How does an antibody grip a surface where hydrophobic side chains lie among charges of both signs? That is the problem posed by this site on the hydrogenase-2 operon protein HybG, whose strands and loops mix leucine and isoleucine with lysine and glutamate. Any polar group the binder covers loses water and needs something in return. All structures and binding effects here are model predictions, not experimental findings.

Target sequence: MCLAVPGKVIEINDTKASIEVGNVKREVYVQLVPEVKLGDYVLVHAGCAIEIVDEEEALKTLEILKEFAEDEIC

Starting antibody Fv: VH: QVQLQESGPGLVKPSQTLSLTCSFSGFSLSTTGVGVGWIRQPSGKGLEWLAHIDYKDEKSYNPSLKSRLTISKDTSKNQVSLKITSVTAADTAVYFCAHLNTQRDNFDYWGQGTLVTVSS VL: DIQMTQSTSSLSASVGDRVTITCRASQSINHALNWYQQKPGKAVKLLIYYTSLLGSGVPSRFSGSGSGTDYTLTISSLQQEDFATYFCQQTRNTPWTFGQGTKLEIK

Structure prediction before any mutation:
């Protein structure tokens, strides 16, 4: 089972954004979250950001996920 | 190409209301992620953010001036207006309007500014 | 309110110099920091946003860095057209606030 990890938005260009998960950068589509801003945390499914999550909740989730192996994290 | 132009009265007497208009082209306030803000600069001094309004008609004001500020837009005319009530000499400044990118929270295009002097 | 301090109000340099301008926030702003350039008689220009991202049409000799409360703008090789006043701005919290400015002058 793949665990979803919040990614921090570090750049936005039109319908695409770059997110950072740990030290890994990914490109995602953001049409489903048009109010996203630089610095927000988003959950990603199938290459799309699907939800903007609260920063405090995202940081708590990231802390919990340190207890899991990398292959269990999406 | 994005252009913004401020217009205002030049000279205003103390206690009156200062009215400013930003006319712009090359973008629309109906476009997602777009806003317009007002920033001022007293002579030889730094920049002070006053207010901004976005495509959803959501408004933000500098709380130190909030009771005196009103920002509004006319999307069909490509205009944004700012009013400052009960002006004093401290309101003497160059007033700028600027395009706001609401996703990046930056002012990426500015007008040239208009000088407003508050004097008897 | 978050206060932004540019401790140097004026800085002298020569064409070709590497120049660093600093900006300090009164509390952490988590990379929500922009840099603007102002020249007399010209519209203000966005240089850097979100700490390190280049504005449209900005030459690569401009770069930004920082985290927490401490941020810098660097010009790697100063050009004649770079003599101007530089302002930082935080956008972490309203009111959005600017530093007092650093005037970069020819030596």
């Amino acid at each position: 089972m793949c665990l979803a990890v919040p990614g921090k938005v570090i750049e936005i260009n039109d319908t695409k954004a770059s997110i950072e998960v740990g030290n890994v950068k990914r490109e995602v589509y953001v049409q489903l979250v048009p109010e996203v801003k630089l610095g927000d945390y988003v959950l990603v499914h199938a290459g799309c950001a699907i939800e903007i999550v609260d920063e405090e909740e995202a940081l708590k989730t990231l802390e919990i996920l340190k207890e899991f192996a990398e292959d269990e994290i999406c | 190409q994005v252009q913004l132009q401020e217009s205002g009265p030049g000279l205003v007497k103390p206690s009156q209301t200062l009215s400013l208009t930003c006319s712009f082209s090359g973008f629309s306030l109906s476009t997602t992620g777009v806003g317009v803000g007002w920033i001022r600069q007293p002579s030889g001094k730094g920049l002070e953010w006053l207010a901004h309004i976005d495509y959803k008609d959501e408004k933000s004001y500098n709380p130190s001036l909030k009771s005196r500020l009103t920002i509004s837009k006319d999307t069909s005319k490509n205009q944004v207006s700012l009013k400052i009530t009960s002006v004093t000499a401290a309101d003497t400044a160059v007033y700028f309007c600027a395009h706001l990118n609401t996703q990046r929270d930056n002012f990426d295009y500015w007008g040239q500014g208009t000088l407003v002097t508050v004097s008897s | 309110d978050i206060q932004m301090t540019q401790s140097t109000s004026s800085l002298s340099a020569s064409v070709g110099d590497r120049v660093t301008i600093t900006c300090r926030a009164s509390q952490s702003i988590n990379h929500a920091l922009n840099w603007y350039q102002q020249k007399p008689g010209k519209a203000v220009k966005l240089l850097i946003y979100y700490t390190s991202l280049l504005g449209s049409g900005v030459p690569s000799r401009f770069s930004g860095s920082g985290s927490g409360t401490d941020y810098t703008l660097t010009i790697s090789s100063l050009q004649q057209e770079d003599f101007a006043t530089y302002f930082c701005q935080q956008t972490r919290n309203t009111p959005w606030t600017f530093g007092q400015g650093t005037k970069l002058e020819i030596k």

HC and LC mark the binder's heavy and light chains, each numbered sequentially. At the start, HC Gln103 rests against target Ile12 and hydrogen bonds to the backbone of target Pro34 and Leu38. HC Arg104 contacts target Glu11, Ile12, Asn13 and Leu38, while LC Tyr49 and Tyr50 also lie against Leu38. Each mutant is compared with the reference, the best design up to that point.

I need a binder at least as good as the reference. Does LC arginine 92 to glutamate clear that bar?

Prediction: Yes, it roughly matches it. LC Arg92 forms a salt bridge with Glu55 on a target helix, whereas the glutamate finds no lasting partner. Reversing the charge costs little, which suggests that this pair contributes little. The starting design remains the reference.

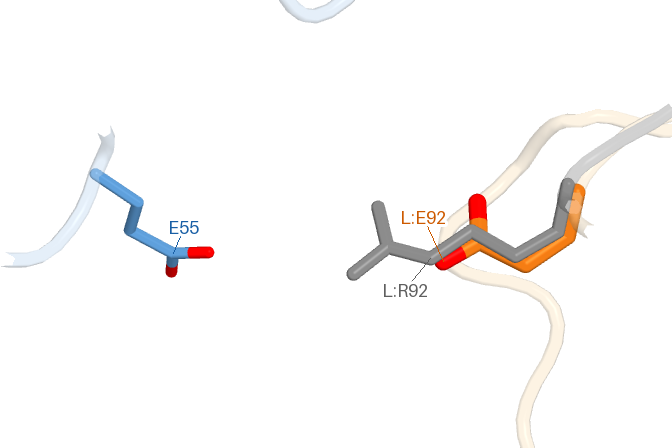
LC arginine 92 to glutamate near target Glu55, with the old side chain gray, the new one orange and the target blue. Throughout, dashed lines are the polar contacts of just the one model drawn; some don't hold up in repeat predictions, and the text doesn't count them.

Would ordering LC asparagine 30 to aspartate give me a better binder than I have now?

Prediction: Yes, a better binder is expected. In the first LC binding loop, a hydrogen bond to target Lys8 becomes a salt bridge. Aspartate adds charge with almost no change in shape, and the attraction apparently outweighs repulsion from nearby target Glu55. This mutant becomes the reference.

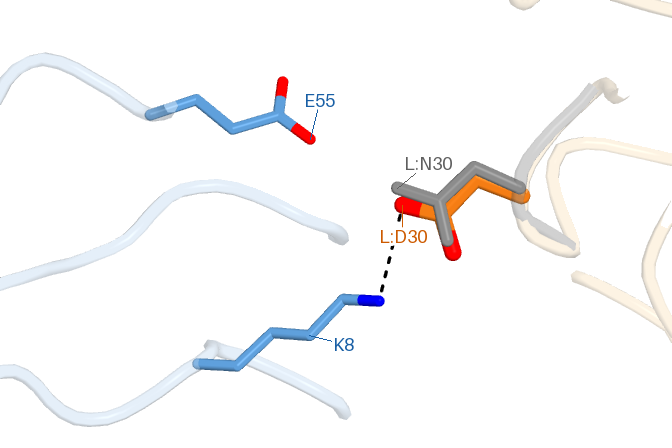
LC asparagine 30 to aspartate, with target Lys8 and Glu55.

Any binding benefit from LC aspartate 30 to proline?

Prediction: None, it is a predicted liability. The salt bridge disappears, and proline only grazes target Lys8. Removing the charge near target Glu55 does not seem to compensate, and proline may also constrain the loop. LC Asp30 stays.

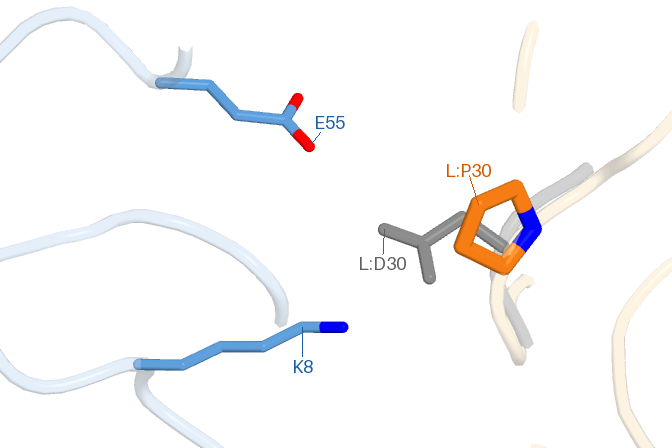
LC aspartate 30 to proline, with target Lys8 and Glu55.

Could you tell me whether LC histidine 31 to glutamate makes this a weaker binder?

Prediction: Yes, it is modelled as weaker. Histidine brushes target Lys8, while glutamate makes no stable contact despite its complementary charge. So small a contact change does not explain the loss, but acidity alone is evidently not enough in this loop. LC His31 is kept.

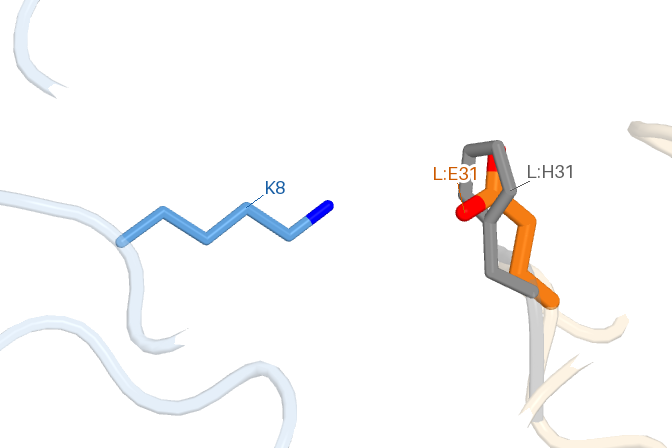
LC histidine 31 to glutamate, with target Lys8.

Is the mutant with HC threonine 32 to isoleucine at least as good as the reference?

Prediction: Yes, the two are about level. In the first HC binding loop, either side chain only skims target Pro34, so the added hydrocarbon seems to find nothing more to cover. The reference is unchanged.

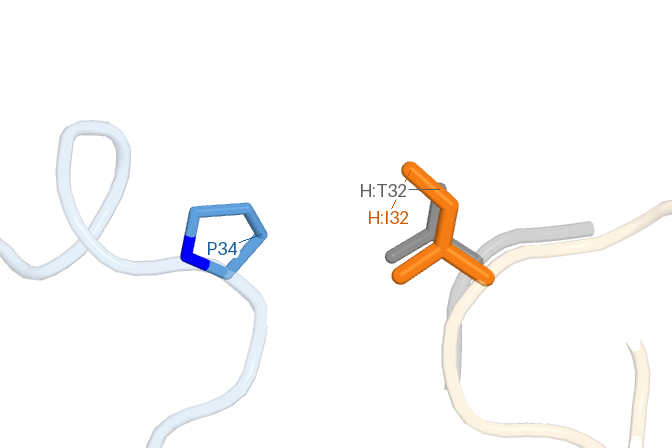
HC threonine 32 to isoleucine, with target Pro34.

Would I get a better binder by ordering HC glutamine 103 to phenylalanine?

Prediction: No, a far worse binder is expected. From the third HC binding loop, glutamine lies against target Ile12 and hydrogen bonds to the backbone of target Pro34 and Leu38. The mutant cannot be placed reliably on the target, so its contacts are unknown. A bulky ring with no hydrogen bond donor plausibly suits this spot poorly. HC Gln103 stays.

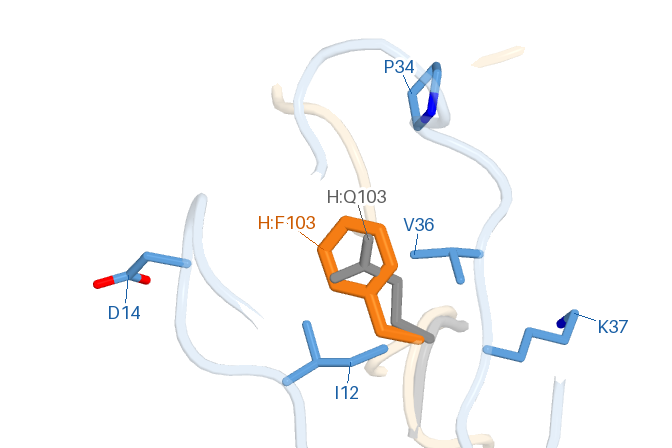
HC glutamine 103 to phenylalanine, with target Ile12, Pro34 and Val36.

Does binding gain anything from LC leucine 53 to asparagine?

Prediction: No computed benefit, and no harm. Leucine, in the second LC binding loop, leans on target Glu11, whereas asparagine makes only glancing contact with target Ile10, Glu11 and Leu38. Elsewhere, target Glu11 gains a salt bridge with HC Arg104 and a hydrogen bond with LC Tyr49, and HC Gln103 bonds to the backbone of target Val36. These may offset the lost packing. The mutation is not kept.

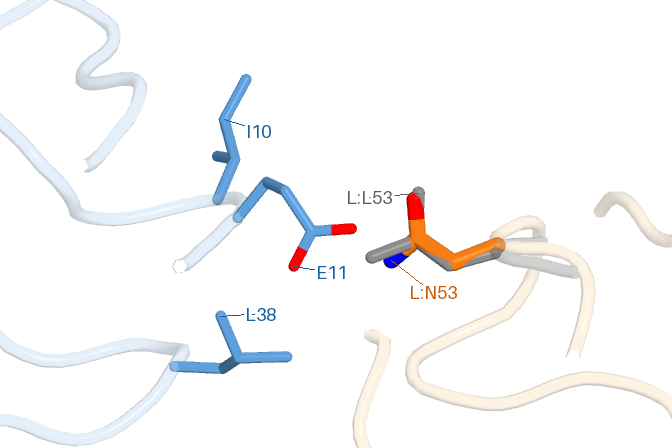
LC leucine 53 to asparagine, with target Ile10, Glu11 and Leu38.

I wonder, does HC glutamine 103 to aspartate weaken binding?

Prediction: Yes, predicted binding is far weaker. No trustworthy bound arrangement emerges for this mutant. Aspartate is shorter than glutamine and, when charged, cannot donate a side-chain hydrogen bond, so it probably cannot satisfy the backbone carbonyl of target Pro34. The reference keeps its glutamine.

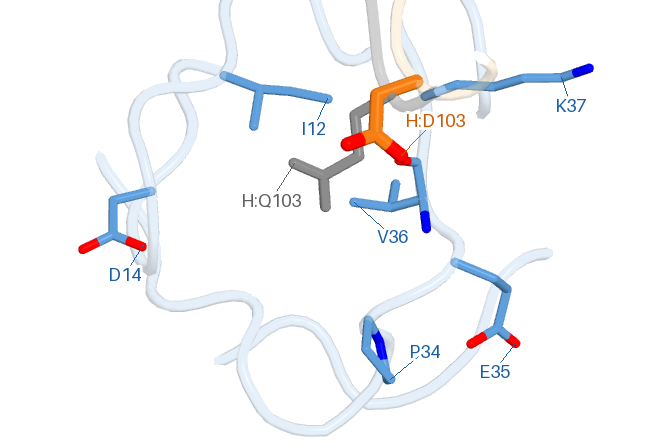
HC glutamine 103 to aspartate, with target Ile12, Asp14, Pro34 and Glu35.

If the reference sets the bar, does LC tyrosine 50 to leucine reach it?

Prediction: No, it falls far short. This tyrosine in the second LC binding loop covers target Ile10, Leu38 and Gly39. With leucine, the binder's placement becomes uncertain. A broad, flat ring may fit over the glycine and its neighbours in a way that a branched side chain cannot. LC Tyr50 is retained.

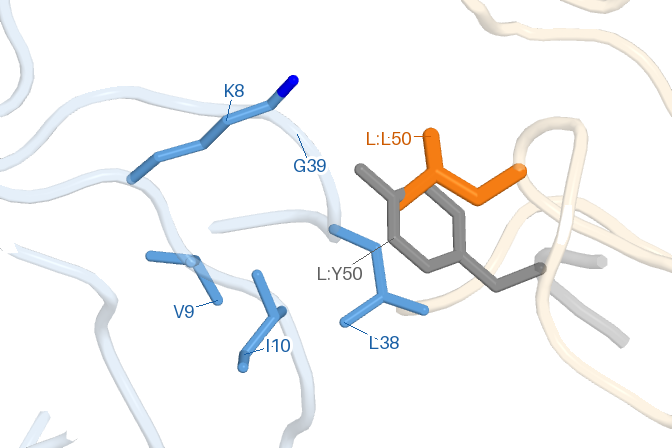
LC tyrosine 50 to leucine, with target Ile10, Leu38 and Gly39.

Would ordering HC arginine 104 to lysine improve on my present binder?

Prediction: Yes, it is modelled as a better binder. Like arginine, lysine hydrogen bonds to the backbone of target Ile12 and rests on target Leu38. It gives up a hydrogen bond to target Asn13 but adds packing against Ile12. HC Lys56 also gains a salt bridge with target Glu35, and HC Gln103 a hydrogen bond to the backbone of target Val36. The slimmer tip may let the loop settle better. This mutant becomes the reference.

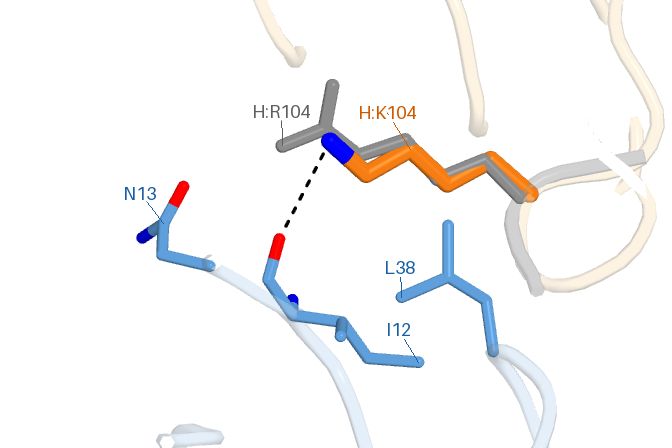
HC arginine 104 to lysine, with target Ile12, Asn13 and Leu38.

Is there any binding benefit in HC tyrosine 55 to phenylalanine?

Prediction: Neither benefit nor harm is expected. Tyrosine, in the second HC binding loop, scarcely reaches target Glu35, and phenylalanine has no persistent contact. The hydroxyl appears dispensable, and the reference stays as it is.

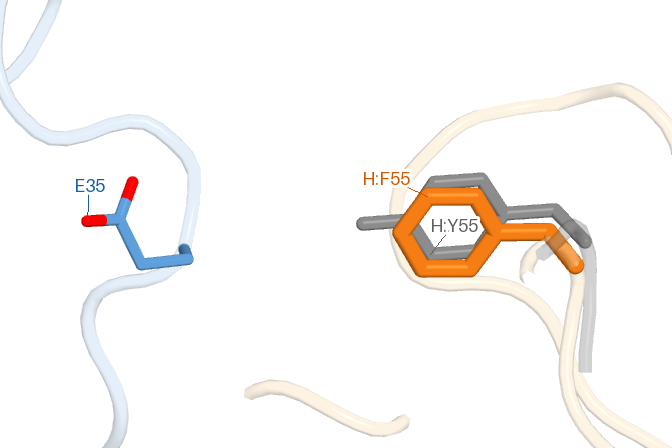
HC tyrosine 55 to phenylalanine, with target Glu35.

Might HC aspartate 105 to glutamine make this a weaker binder?

Prediction: Not weaker; it is computed to be stronger, in fact. Aspartate forms a salt bridge with target Lys37, while glutamine lies against that lysine. HC Gln103 also trades its hydrogen bond to target Val36 for packing on it. A salt bridge can return less than it costs to strip water from its charges, which may favor a longer, neutral side chain here. The mutation joins the reference.

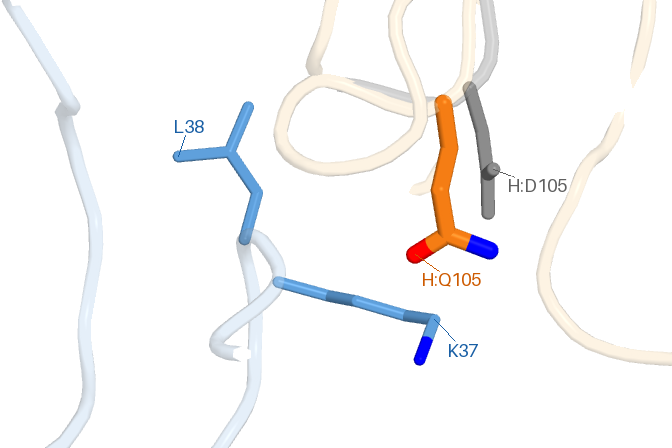
HC aspartate 105 to glutamine, with target Lys37 and Leu38.

I cannot afford to lose ground. Does HC valine 36 to isoleucine hold up against the reference?

Prediction: Yes, it comes out about equal. Neither residue has a steady hold on the target from this position in the first HC binding loop, and the extra carbon seems simply to be tolerated. Valine stays.

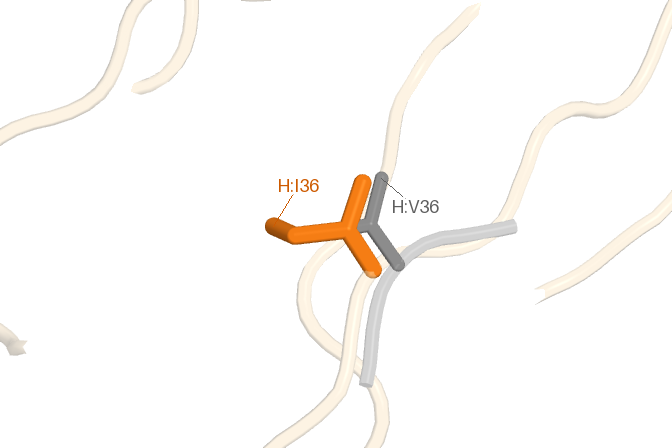
HC valine 36 to isoleucine, with no target residue close enough to draw.

Would HC glutamine 105 to asparagine be a better binder to order?

Prediction: No, a worse binder is expected. Glutamine packs against target Lys37, but the shorter asparagine hardly reaches it. HC Thr102 gains a backbone hydrogen bond to that lysine, and HC Gln103 switches from packing on target Val36 back to hydrogen bonding. Both aspartate and asparagine trail glutamine, so length probably matters here. HC Gln105 is kept.

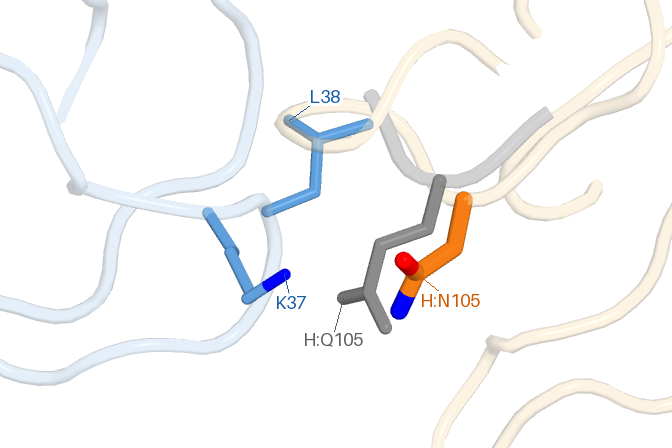
HC glutamine 105 to asparagine, with target Lys37 and Leu38.

Any gain in binding from HC glutamine 103 to glutamate?

Prediction: None, it is a large predicted liability. Glutamate keeps the packing on target Ile12 and the backbone-to-backbone bond with target Leu38, but loses the hydrogen bond to target Pro34 and the packing on target Val36. New packing of HC Thr32 against Pro34 does not rescue it. With the shape nearly unchanged, the likely cause is an acid facing a carbonyl that needs a donor, something phenylalanine and aspartate also lack. Glutamine stays.

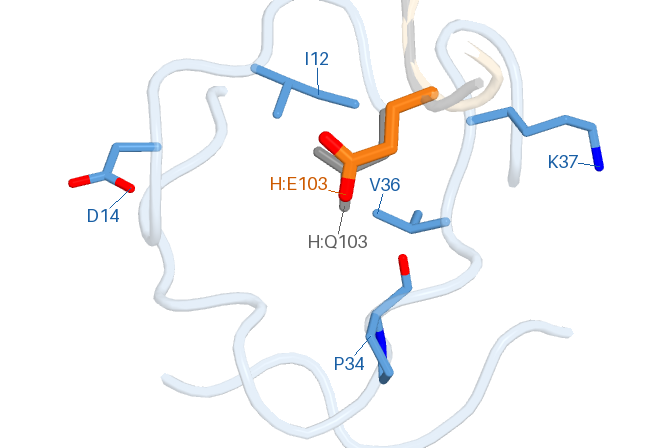
HC glutamine 103 to glutamate, with target Ile12, Pro34 and Val36.

Can you tell me if LC tyrosine 50 to aspartate weakens the binder?

Prediction: Yes, modelled binding is much weaker. Tyrosine spreads across target Ile10, Leu38 and Gly39, whereas the mutant yields no dependable complex. A small charged group is presumably a poor cover for this nonpolar patch and, like leucine, lacks the ring. The reference stands.

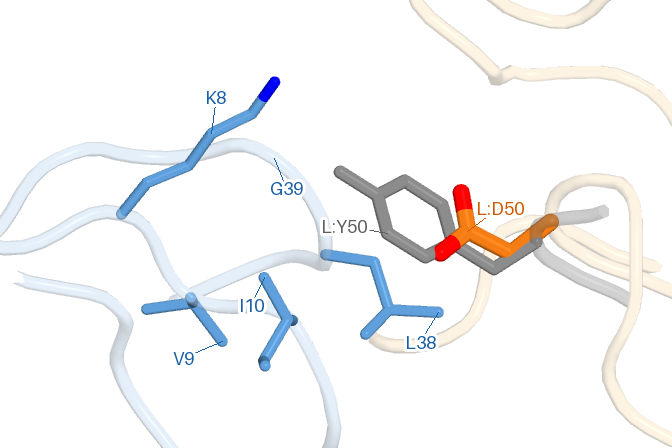
LC tyrosine 50 to aspartate, with target Ile10, Leu38 and Gly39.

The best design overall combines LC asparagine 30 to aspartate, HC arginine 104 to lysine and HC aspartate 105 to glutamine. It is predicted to bind far better than the start, and its interface is modelled with confidence.

Final sequence: VH: QVQLQESGPGLVKPSQTLSLTCSFSGFSLSTTGVGVGWIRQPSGKGLEWLAHIDYKDEKSYNPSLKSRLTISKDTSKNQVSLKITSVTAADTAVYFCAHLNTQKQNFDYWGQGTLVTVSS VL: DIQMTQSTSSLSASVGDRVTITCRASQSIDHALNWYQQKPGKAVKLLIYYTSLLGSGVPSRFSGSGSGTDYTLTISSLQQEDFATYFCQQTRNTPWTFGQGTKLEIK

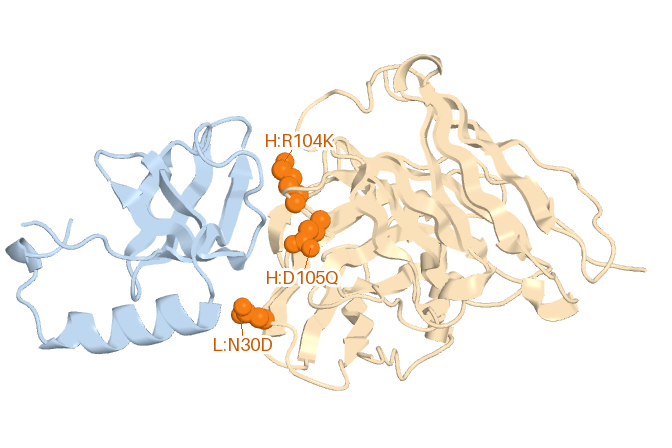
The final complex, with the target pale blue, the binder pale orange and the side chains that differ from the start as orange spheres.

What does this target want from a binder?

The predictions favor an interface built around target Leu38, with HC Lys104, LC Tyr49 and LC Tyr50 against it and HC Gln103 paired with its backbone. The most demanding positions tested are HC 103, which appears to need glutamine's neutral donor for target Pro34, and LC 50, where tyrosine covers target Ile10, Leu38 and Gly39. Around them, the predictions prefer lysine to arginine at HC 104, glutamine's reach at HC 105 for target Lys37, and aspartate at LC 30 for target Lys8.

They disfavor an acid or a bulky ring at HC 103, loss of the ring at LC 50, shorter side chains at HC 105, proline at LC 30 and glutamate at LC 31. The mutations tried at HC 32, 36 and 55 and at LC 53 and 92 make little difference. Charge pairing is best judged position by position, since the predictions favor an acid for target Lys8 but neutral packing for target Lys37.